# Exploring a minibinder's interface with a BrnT family toxin

Target, a bacterial BrnT family toxin: MPSFEFDANKSALNKEKHGLDFEESKELWKGPVFEFPVREKMREMRYVALGKIDGNPYTGIVSYRGATIRIISVRPSNQREIEQYAVSIKKTESRISKA

Starting binder: MNISLKEIKKLLDSLEDAASLIIYLMFKLYEENGSKTKEYKILMELLDKVWAAEDKAEELYFKKKEEQQ

This is the structural model for those sequences.
């Protein structure tokens, strides 16, 4: 289980906007997550993390400090993110099955 | 101030929608050529600017919330 950190005020705002706080959002990392970089500057790398919480698709924005995941935002995935997650996971499964 | 928390939340939602669209476009480019193309880096820079605007809008949100305490 990775360790997590986050800003408490942003966590509360996320709950107001999207119905979950960042404590609840830790569940995203209990299943398969597809990540790609969205910021490559100086001291802060940011990633989009596509995954599921209780079977529902969610999109997170995170950065890393060593092994600690810093949660910046988490929201329900829109239709295009749902489609991208499916495509990305299928590619991983296809490459494995061809071995 | 005269603008409401509800109005500020609408501003935040709009900025988040813009970021979401930029991220979608970045997904498409990432699938084709990864994160190293000029177009991908332009979108990264654009996304960074939208996030900066979002941070400023959050300052308004928390300032208004303090006024109501």
């Amino acid at each position: 289980m990775p360790s997590f950190e986050f800003d408490a005020n942003k966590s509360a705002l996320n709950k107001e906007k999207h119905g979950l706080d960042f404590e609840e959002s830790k569940e995203l990392w209990k299943g398969p997550v597809f990540e790609f970089p969205v910021r490559e500057k100086m001291r802060e790398m940011r990633y989009v993390a596509l995954g599921k919480i209780d079977g529902n698709p969610y999109t997170g924005i995170v950065s890393y400090r060593g092994a600690t995941i810093r949660i910046i935002s988490v929201r329900p995935s829109n239709q295009r993110e749902i489609e991208q997650y499916a495509v990305s996971i299928k590619k991983t499964e296809s490459r494995i099955s061809k071995a | 101030m005269n603008i409401s928390l509800k109005e500020i939340k609408k501003l935040l939602d709009s900025l988040e929608d813009a970021a979401s669209l930029i991220i979608y476009l970045m997904f498409k480019l990432y699938e084709e050529n990864g994160s190293k193309t000029k177009e991908y880096k332009i979108l990264m820079e654009l996304l960074d600017k939208v996030w900066a605007a979002e941070d400023k809008a959050e300052e308004l949100y928390f300032k208004k919330k303090e006024e109501q305490q």

Structures and outcomes alike are computed predictions, with nothing measured in a lab.

## Mutant 1

Binder Tyr61 rests against target Leu13 and hydrogen-bonds to target Glu16. What does Y61F do?

Result: Predicted affinity is essentially unchanged, so the starting binder remains the template, the best design so far. Phenylalanine keeps the Leu13 contact, suggesting that the hydroxyl adds little.

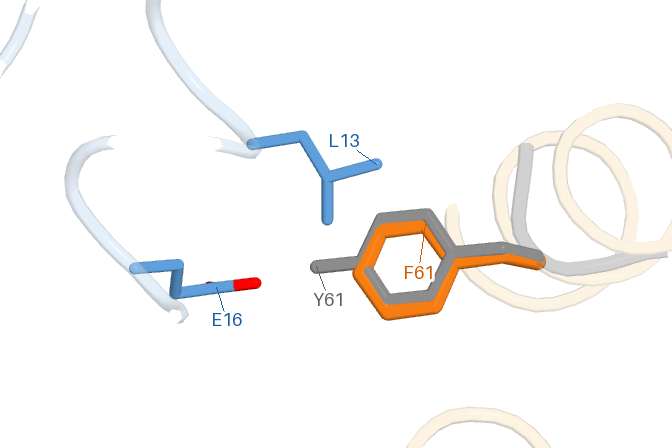
Y61F beside target Leu13 and Glu16, with the old side chain gray, the new one orange and target residues blue. In every panel, a dashed line is a polar contact in that particular model; the text counts only contacts that most of the models share.

## Mutant 2

Binder Glu16 engages target Lys17, His18 and Arg75; Tyr30 covers target Phe34, Phe36 and Pro37; Glu31 bonds to target Ser88 and Lys91. What follows from E16F, Y30Q and E31R?

Result: A predicted loss. The binder cannot be placed reliably, so its contacts offer no explanation, though removing two salt bridges may contribute.

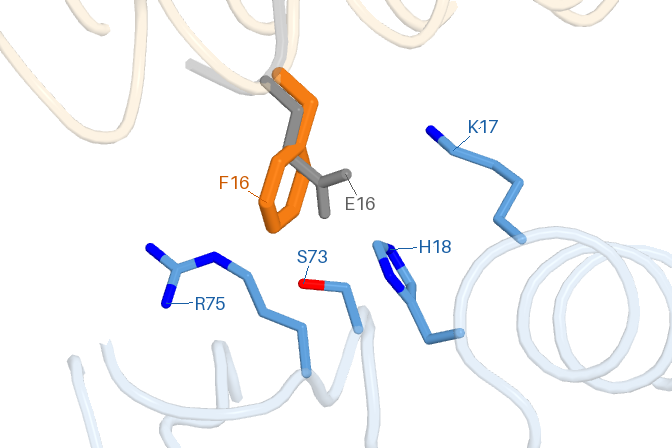
E16F with target Lys17, His18 and Arg75.

## Mutant 3

Lys9, in the binder's first helix, only grazes target Glu16. How does K9I fare?

Result: It comes out ahead in the prediction and becomes the template. Ile9 packs against target Glu16, and binder Leu12 gains target Leu13 and Lys17. Added nonpolar packing probably helps seat this end of the helix.

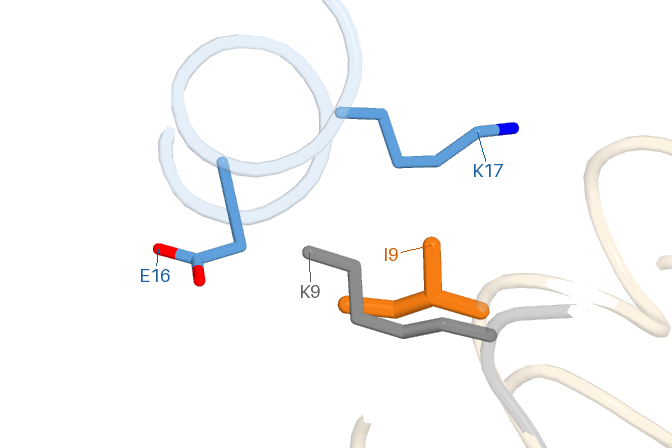
K9I with target Glu16 and Lys17.

## Mutant 4

Binder Glu31 forms a salt bridge with target Lys91. What happens with E31Y?

Result: The replacement is expected to reduce affinity. Tyrosine lies against target Val87 and Lys91, but the bulky ring apparently suits this spot less well than the charged side chain.

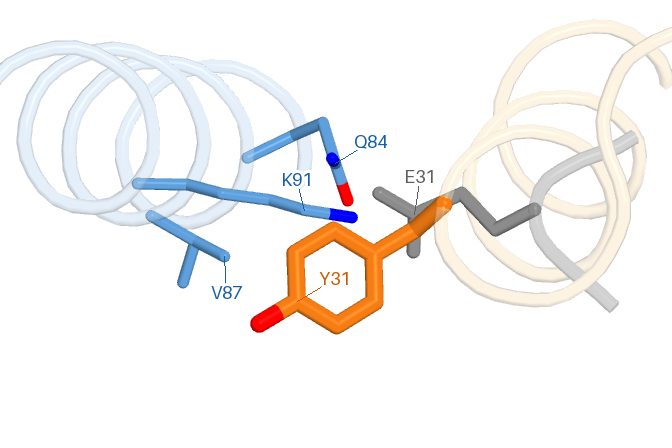
E31Y with target Gln84, Val87 and Lys91.

## Mutant 5

Binder Ile9 touches target Glu16; on the second helix, Trp51 meets target Val38, Arg46 and Ile61, and Phe62 meets target Asn9 and Leu13. What about I9R, W51S and F62L?

Result: Together they are predicted to impair binding. Arg9 moves to target Lys17, Ser51 only brushes Arg46, and Leu62 has no lasting partner. Lost aromatic packing is one plausible cause.

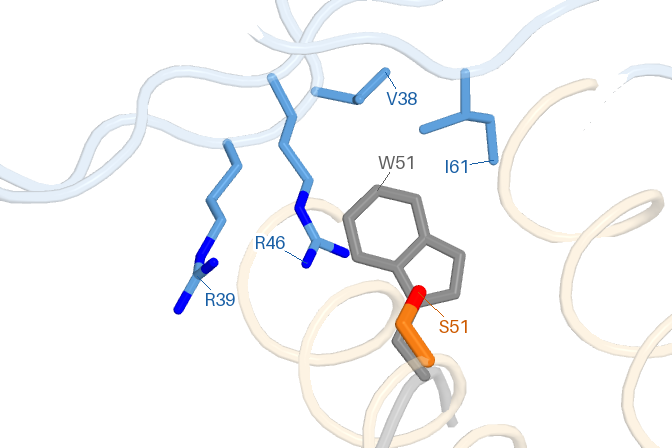
W51S with target Val38, Arg46 and Ile61.

## Mutant 6

Binder Met26 has no stable contact, while Trp51 and Phe62 cover the patches just described. How do M26F, W51M and F62Q compare?

Result: The mutant comes out behind in the prediction. The binder shifts and Phe26 reaches target Phe36, but Met51 loses target Arg46 and Gln62 loses target Leu13. The new ring may not compensate for the two removed.

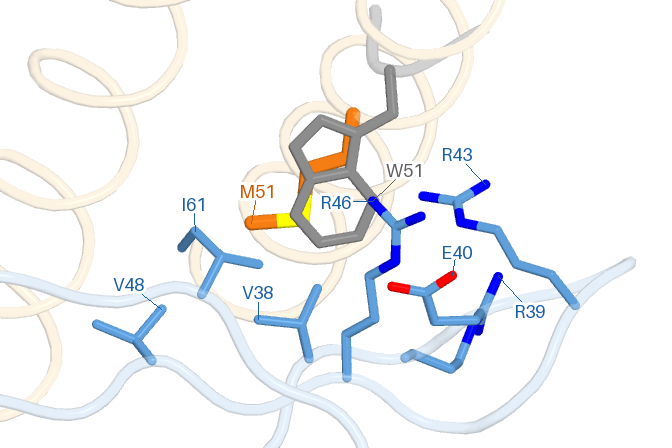
W51M with target Val38, Arg46 and Ile61.

## Mutant 7

Binder Glu31 pairs with target Lys91, Leu47 skims target Val38, and Tyr61 leans on target Leu13. What do E31I, L47V and Y61R bring?

Result: A predicted loss. Ile31 finds target Phe34, Val47 still skims Val38, and Arg61 disengages. The binder moves, breaking its Leu12 contacts and its Glu16 salt bridge, which may explain the decline.

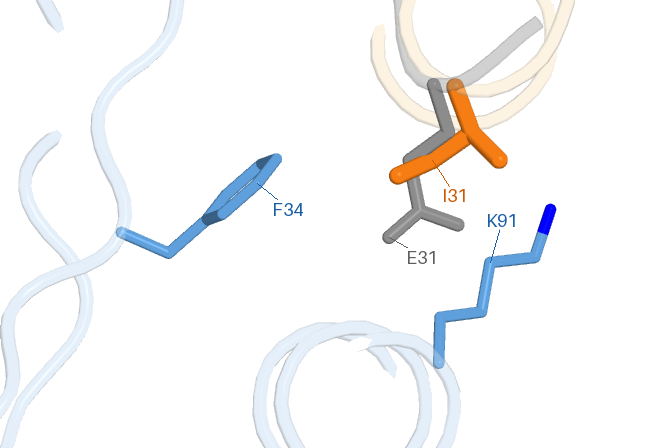
E31I with target Phe34 and Lys91, the old binder overlaid on the new pose.

## Mutant 8

Binder Asp13 grazes target Lys17, Ser20 hydrogen-bonds to target Arg75, Asn78 and Glu81, and Glu31 pairs with target Lys91. What is the effect of D13N, S20A and E31N?

Result: A large predicted gain, and all three join the template. The contacts do not explain it, since Asn13 and Ala20 touch the target only lightly and Asn31 has no consistent partner. Alanine may stabilize the helix, but no replacement can be credited alone.

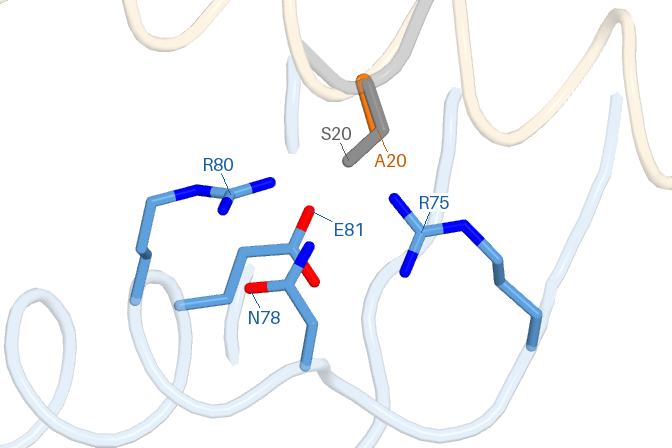
S20A with target Arg75, Asn78 and Glu81.

## Mutant 9

Binder Glu16 and Glu54 both pair with target Lys17, while Phe27 sits on target Phe36 and Gln84. How do E16M, F27W and E54Y fare?

Result: Predicted binding stays level, and the template is kept. Met16 packs against target Ile61 and Arg75, Trp27 adds target Val87, and Tyr54 hydrogen-bonds to Lys17. These contacts may offset the lost salt bridges.

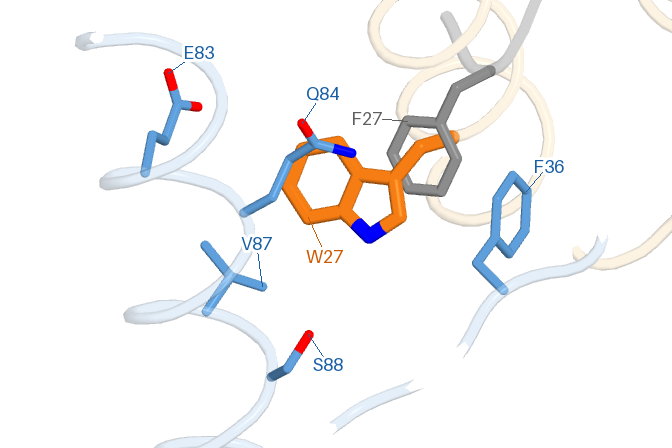
F27W with target Phe36, Gln84 and Val87.

## Mutant 10

Binder Asp48 and Glu58 pair with target Arg39 and Lys10, respectively, and Phe62 touches target Asn9 and Leu13. What do D48W, E58K and F62M do?

Result: Expected affinity hardly changes, and none is retained. In a shifted pose, Trp48 spreads over the target's Val38 to Arg46 stretch, while Lys58 and Met62 touch Lys10. Packing again seems to substitute for charge pairing.

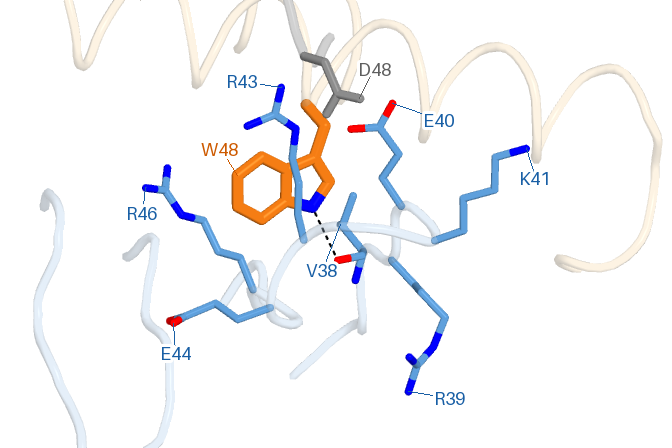
D48W with target Val38, Arg39, Glu40 and Arg46.

## Mutant 11

Binder Leu12 lies against target Leu13 and Lys17, Glu16 engages target Lys17, His18 and Arg75, and Glu58 pairs with target Lys10. What about L12F, E16S and E58R?

Result: They are expected to reduce affinity sharply. The binder shifts, Phe12 and Ser16 scarcely reach Lys17, and Arg58 loses contact. Serine may be too short, and Lys10 may repel arginine.

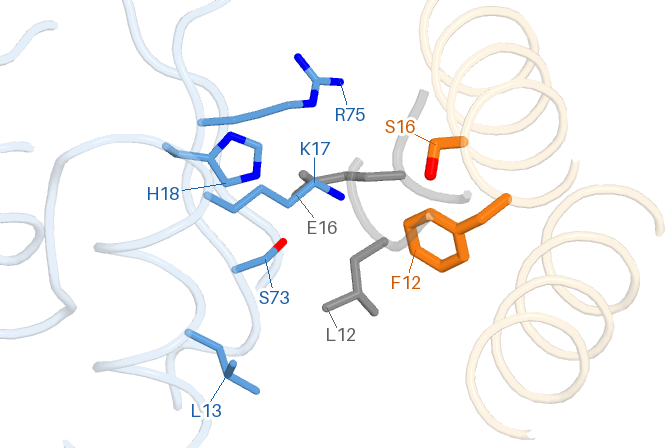
E16S and L12F with target Leu13, Lys17, His18 and Arg75.

## Mutant 12

Binder Asn13 brushes target Lys17 and His18, Ala18 has no regular partner, and Leu21 grazes target Arg80. What follows from N13S, A18I and L21G?

Result: A predicted loss. The new residues also make little or no contact, so the cause is unclear. It may be indirect, as binder Ile9, Ile23 and Asp48 each lose some packing.

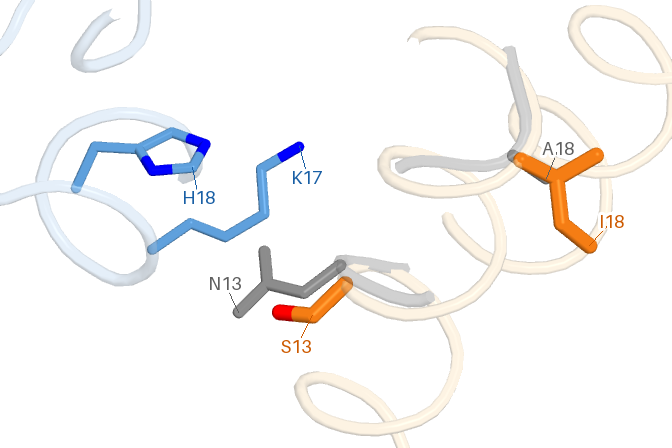
N13S and A18I with target Lys17 and His18.

## Mutant 13

Binder Glu16 bonds to target Lys17 and His18, Ala20 skims target Arg75, Asn78 and Glu81, and Leu21 skims target Arg80. How do E16P, A20G and L21I compare?

Result: The mutant comes out far behind in the prediction. The pose changes, Pro16 loses both bonds, and Gly20 and Ile21 offer little contact. Proline and glycine probably also destabilize the helix.

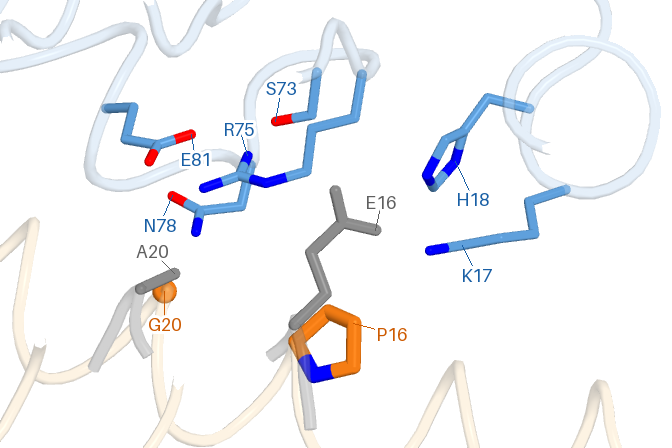
E16P and A20G with target Lys17, His18, Arg75 and Glu81.

## Mutant 14

Binder Glu16 spans target Lys17, His18 and Arg75. What does E16D, one carbon shorter, do?

Result: A large predicted loss. Aspartate keeps the Lys17 salt bridge but misses His18 and Arg75, suggesting that charge without reach is insufficient in this template.

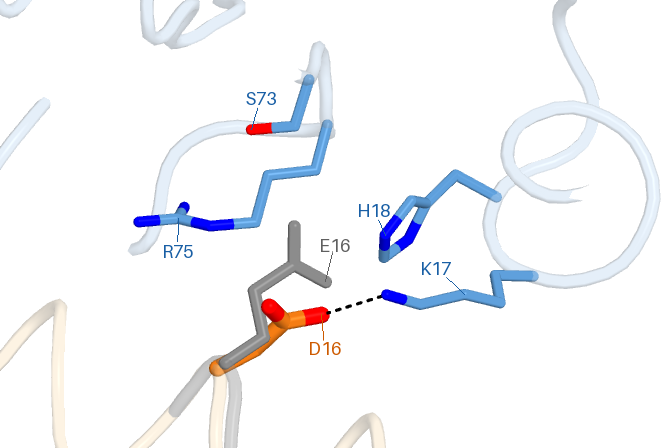
E16D with target Lys17, His18, Ser73 and Arg75.

## Mutant 15

Binder Leu12 and Glu16 both contact target Lys17, and Leu21 lightly touches target Arg80. What happens with L12W, E16W and L21Q?

Result: They are predicted to impair binding greatly. Trp12 keeps leucine's partners, and Gln21 has none. Trp16 rests on target His18 and Arg75 without glutamate's salt bridge or hydrogen bond, a likely cost.

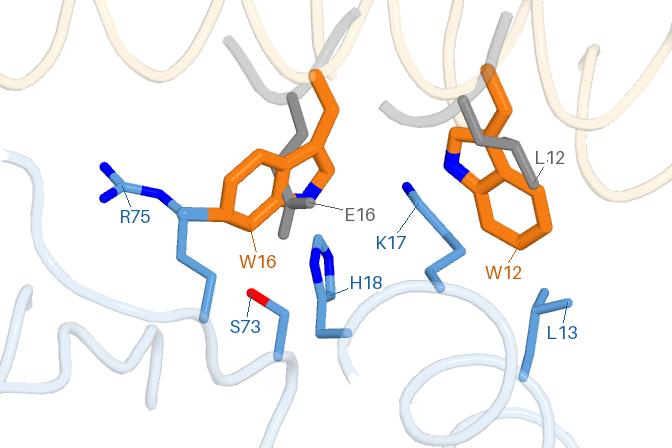
E16W and L12W with target Leu13, Lys17, His18 and Arg75.

## Mutant 16

Binder Glu16 pairs with target Lys17, Ala20 lies near target Arg75, and Ile23 packs against target Phe36, Val38 and Val48. What do E16R, A20H and I23V bring?

Result: A steep predicted loss. His20 hydrogen-bonds to Arg75 and Arg16 to target His18, but Val23 loses Val38. Arg16 also puts positive charge beside Lys17, probably causing repulsion.

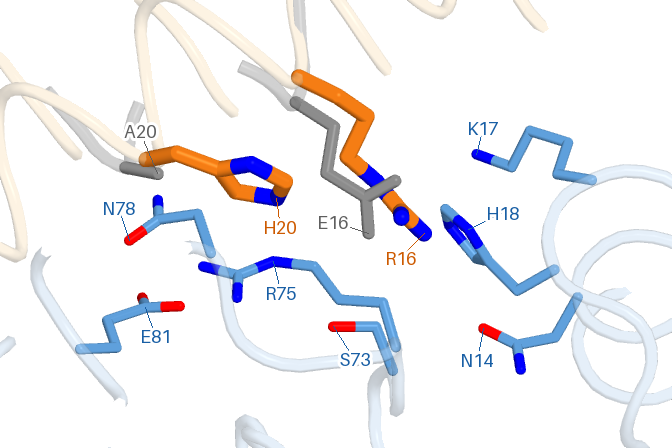
E16R and A20H with target Lys17, His18 and Arg75.

## Mutant 17

Binder Leu21 grazes target Arg80, Phe27 sits on target Phe36 and Gln84, and Trp51 now touches target Arg39 and Arg46. How do L21G, F27A and W51F fare?

Result: They are expected to enhance affinity, and all enter the template. Gly21 has no lasting contact, Ala27 keeps both partners, and Phe51 meets target Val38, Arg46 and Ile61. Binder Tyr24 and Lys28 gain Gln84, so smaller side chains may collectively allow a closer fit.

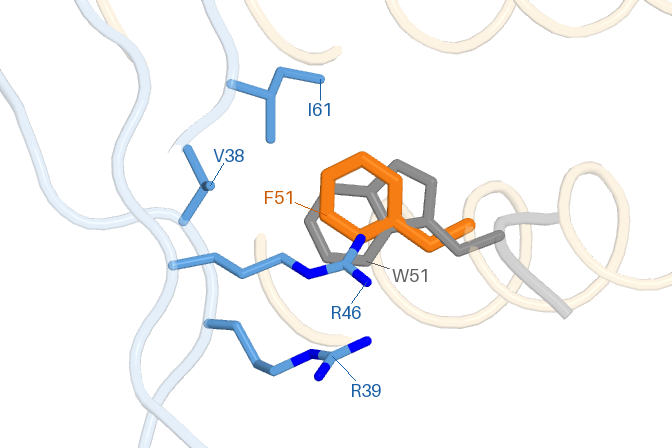
W51F with target Val38, Arg39, Arg46 and Ile61.

## Mutant 18

Binder Glu16 still engages target Lys17, His18 and Arg75. What does E16D do in this template?

Result: Predicted affinity is about the same, and glutamate stays. Unlike in mutant 14, aspartate keeps all three partners, suggesting that preserving these contacts matters more than length itself.

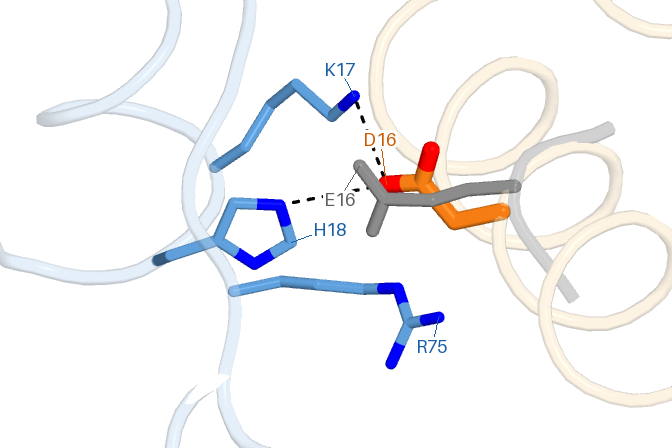
E16D with target Lys17, His18 and Arg75.

## What does this target want from a binder?

The best design is mutant 17, carrying K9I, D13N, S20A, L21G, F27A, E31N and W51F. It comes out far ahead of the start in the prediction, with a confidently modelled interface.

Final binder: MNISLKEIIKLLNSLEDAAAGIIYLMAKLYNENGSKTKEYKILMELLDKVFAAEDKAEELYFKKKEEQQ

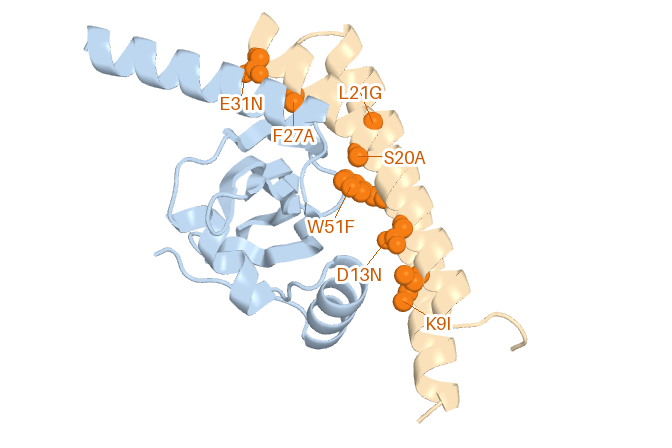
The final complex, with the target pale blue, the binder pale orange and side chains that differ from the start as orange spheres.

On the binder's first helix, the predictions favor an acid at position 16 that reaches target Lys17, His18 and Arg75 together, with nonpolar Ile9 and Leu12 packing nearby. Binder Ile23, Met26 and Tyr30 cover the target's hydrophobic strand from Phe34 to Val38. Small residues at 20 and 27 and asparagine at 31, which finally hydrogen-bonds to target Gln84, are favored only as parts of combinations.

On the second helix, the predictions favor an aromatic ring at 51 against target Val38, Arg46 and Ile61. Rings at 61 and 62 cover target Leu13, while the acids at 48 and 58 appear replaceable when new packing compensates.

The predictions argue against tyrosine at binder position 31 and against combinations that remove the rings at both 51 and 62. Above all, they disfavor breaking position 16's contacts without compensation, as in the mutants carrying serine, proline, arginine or an aromatic residue there.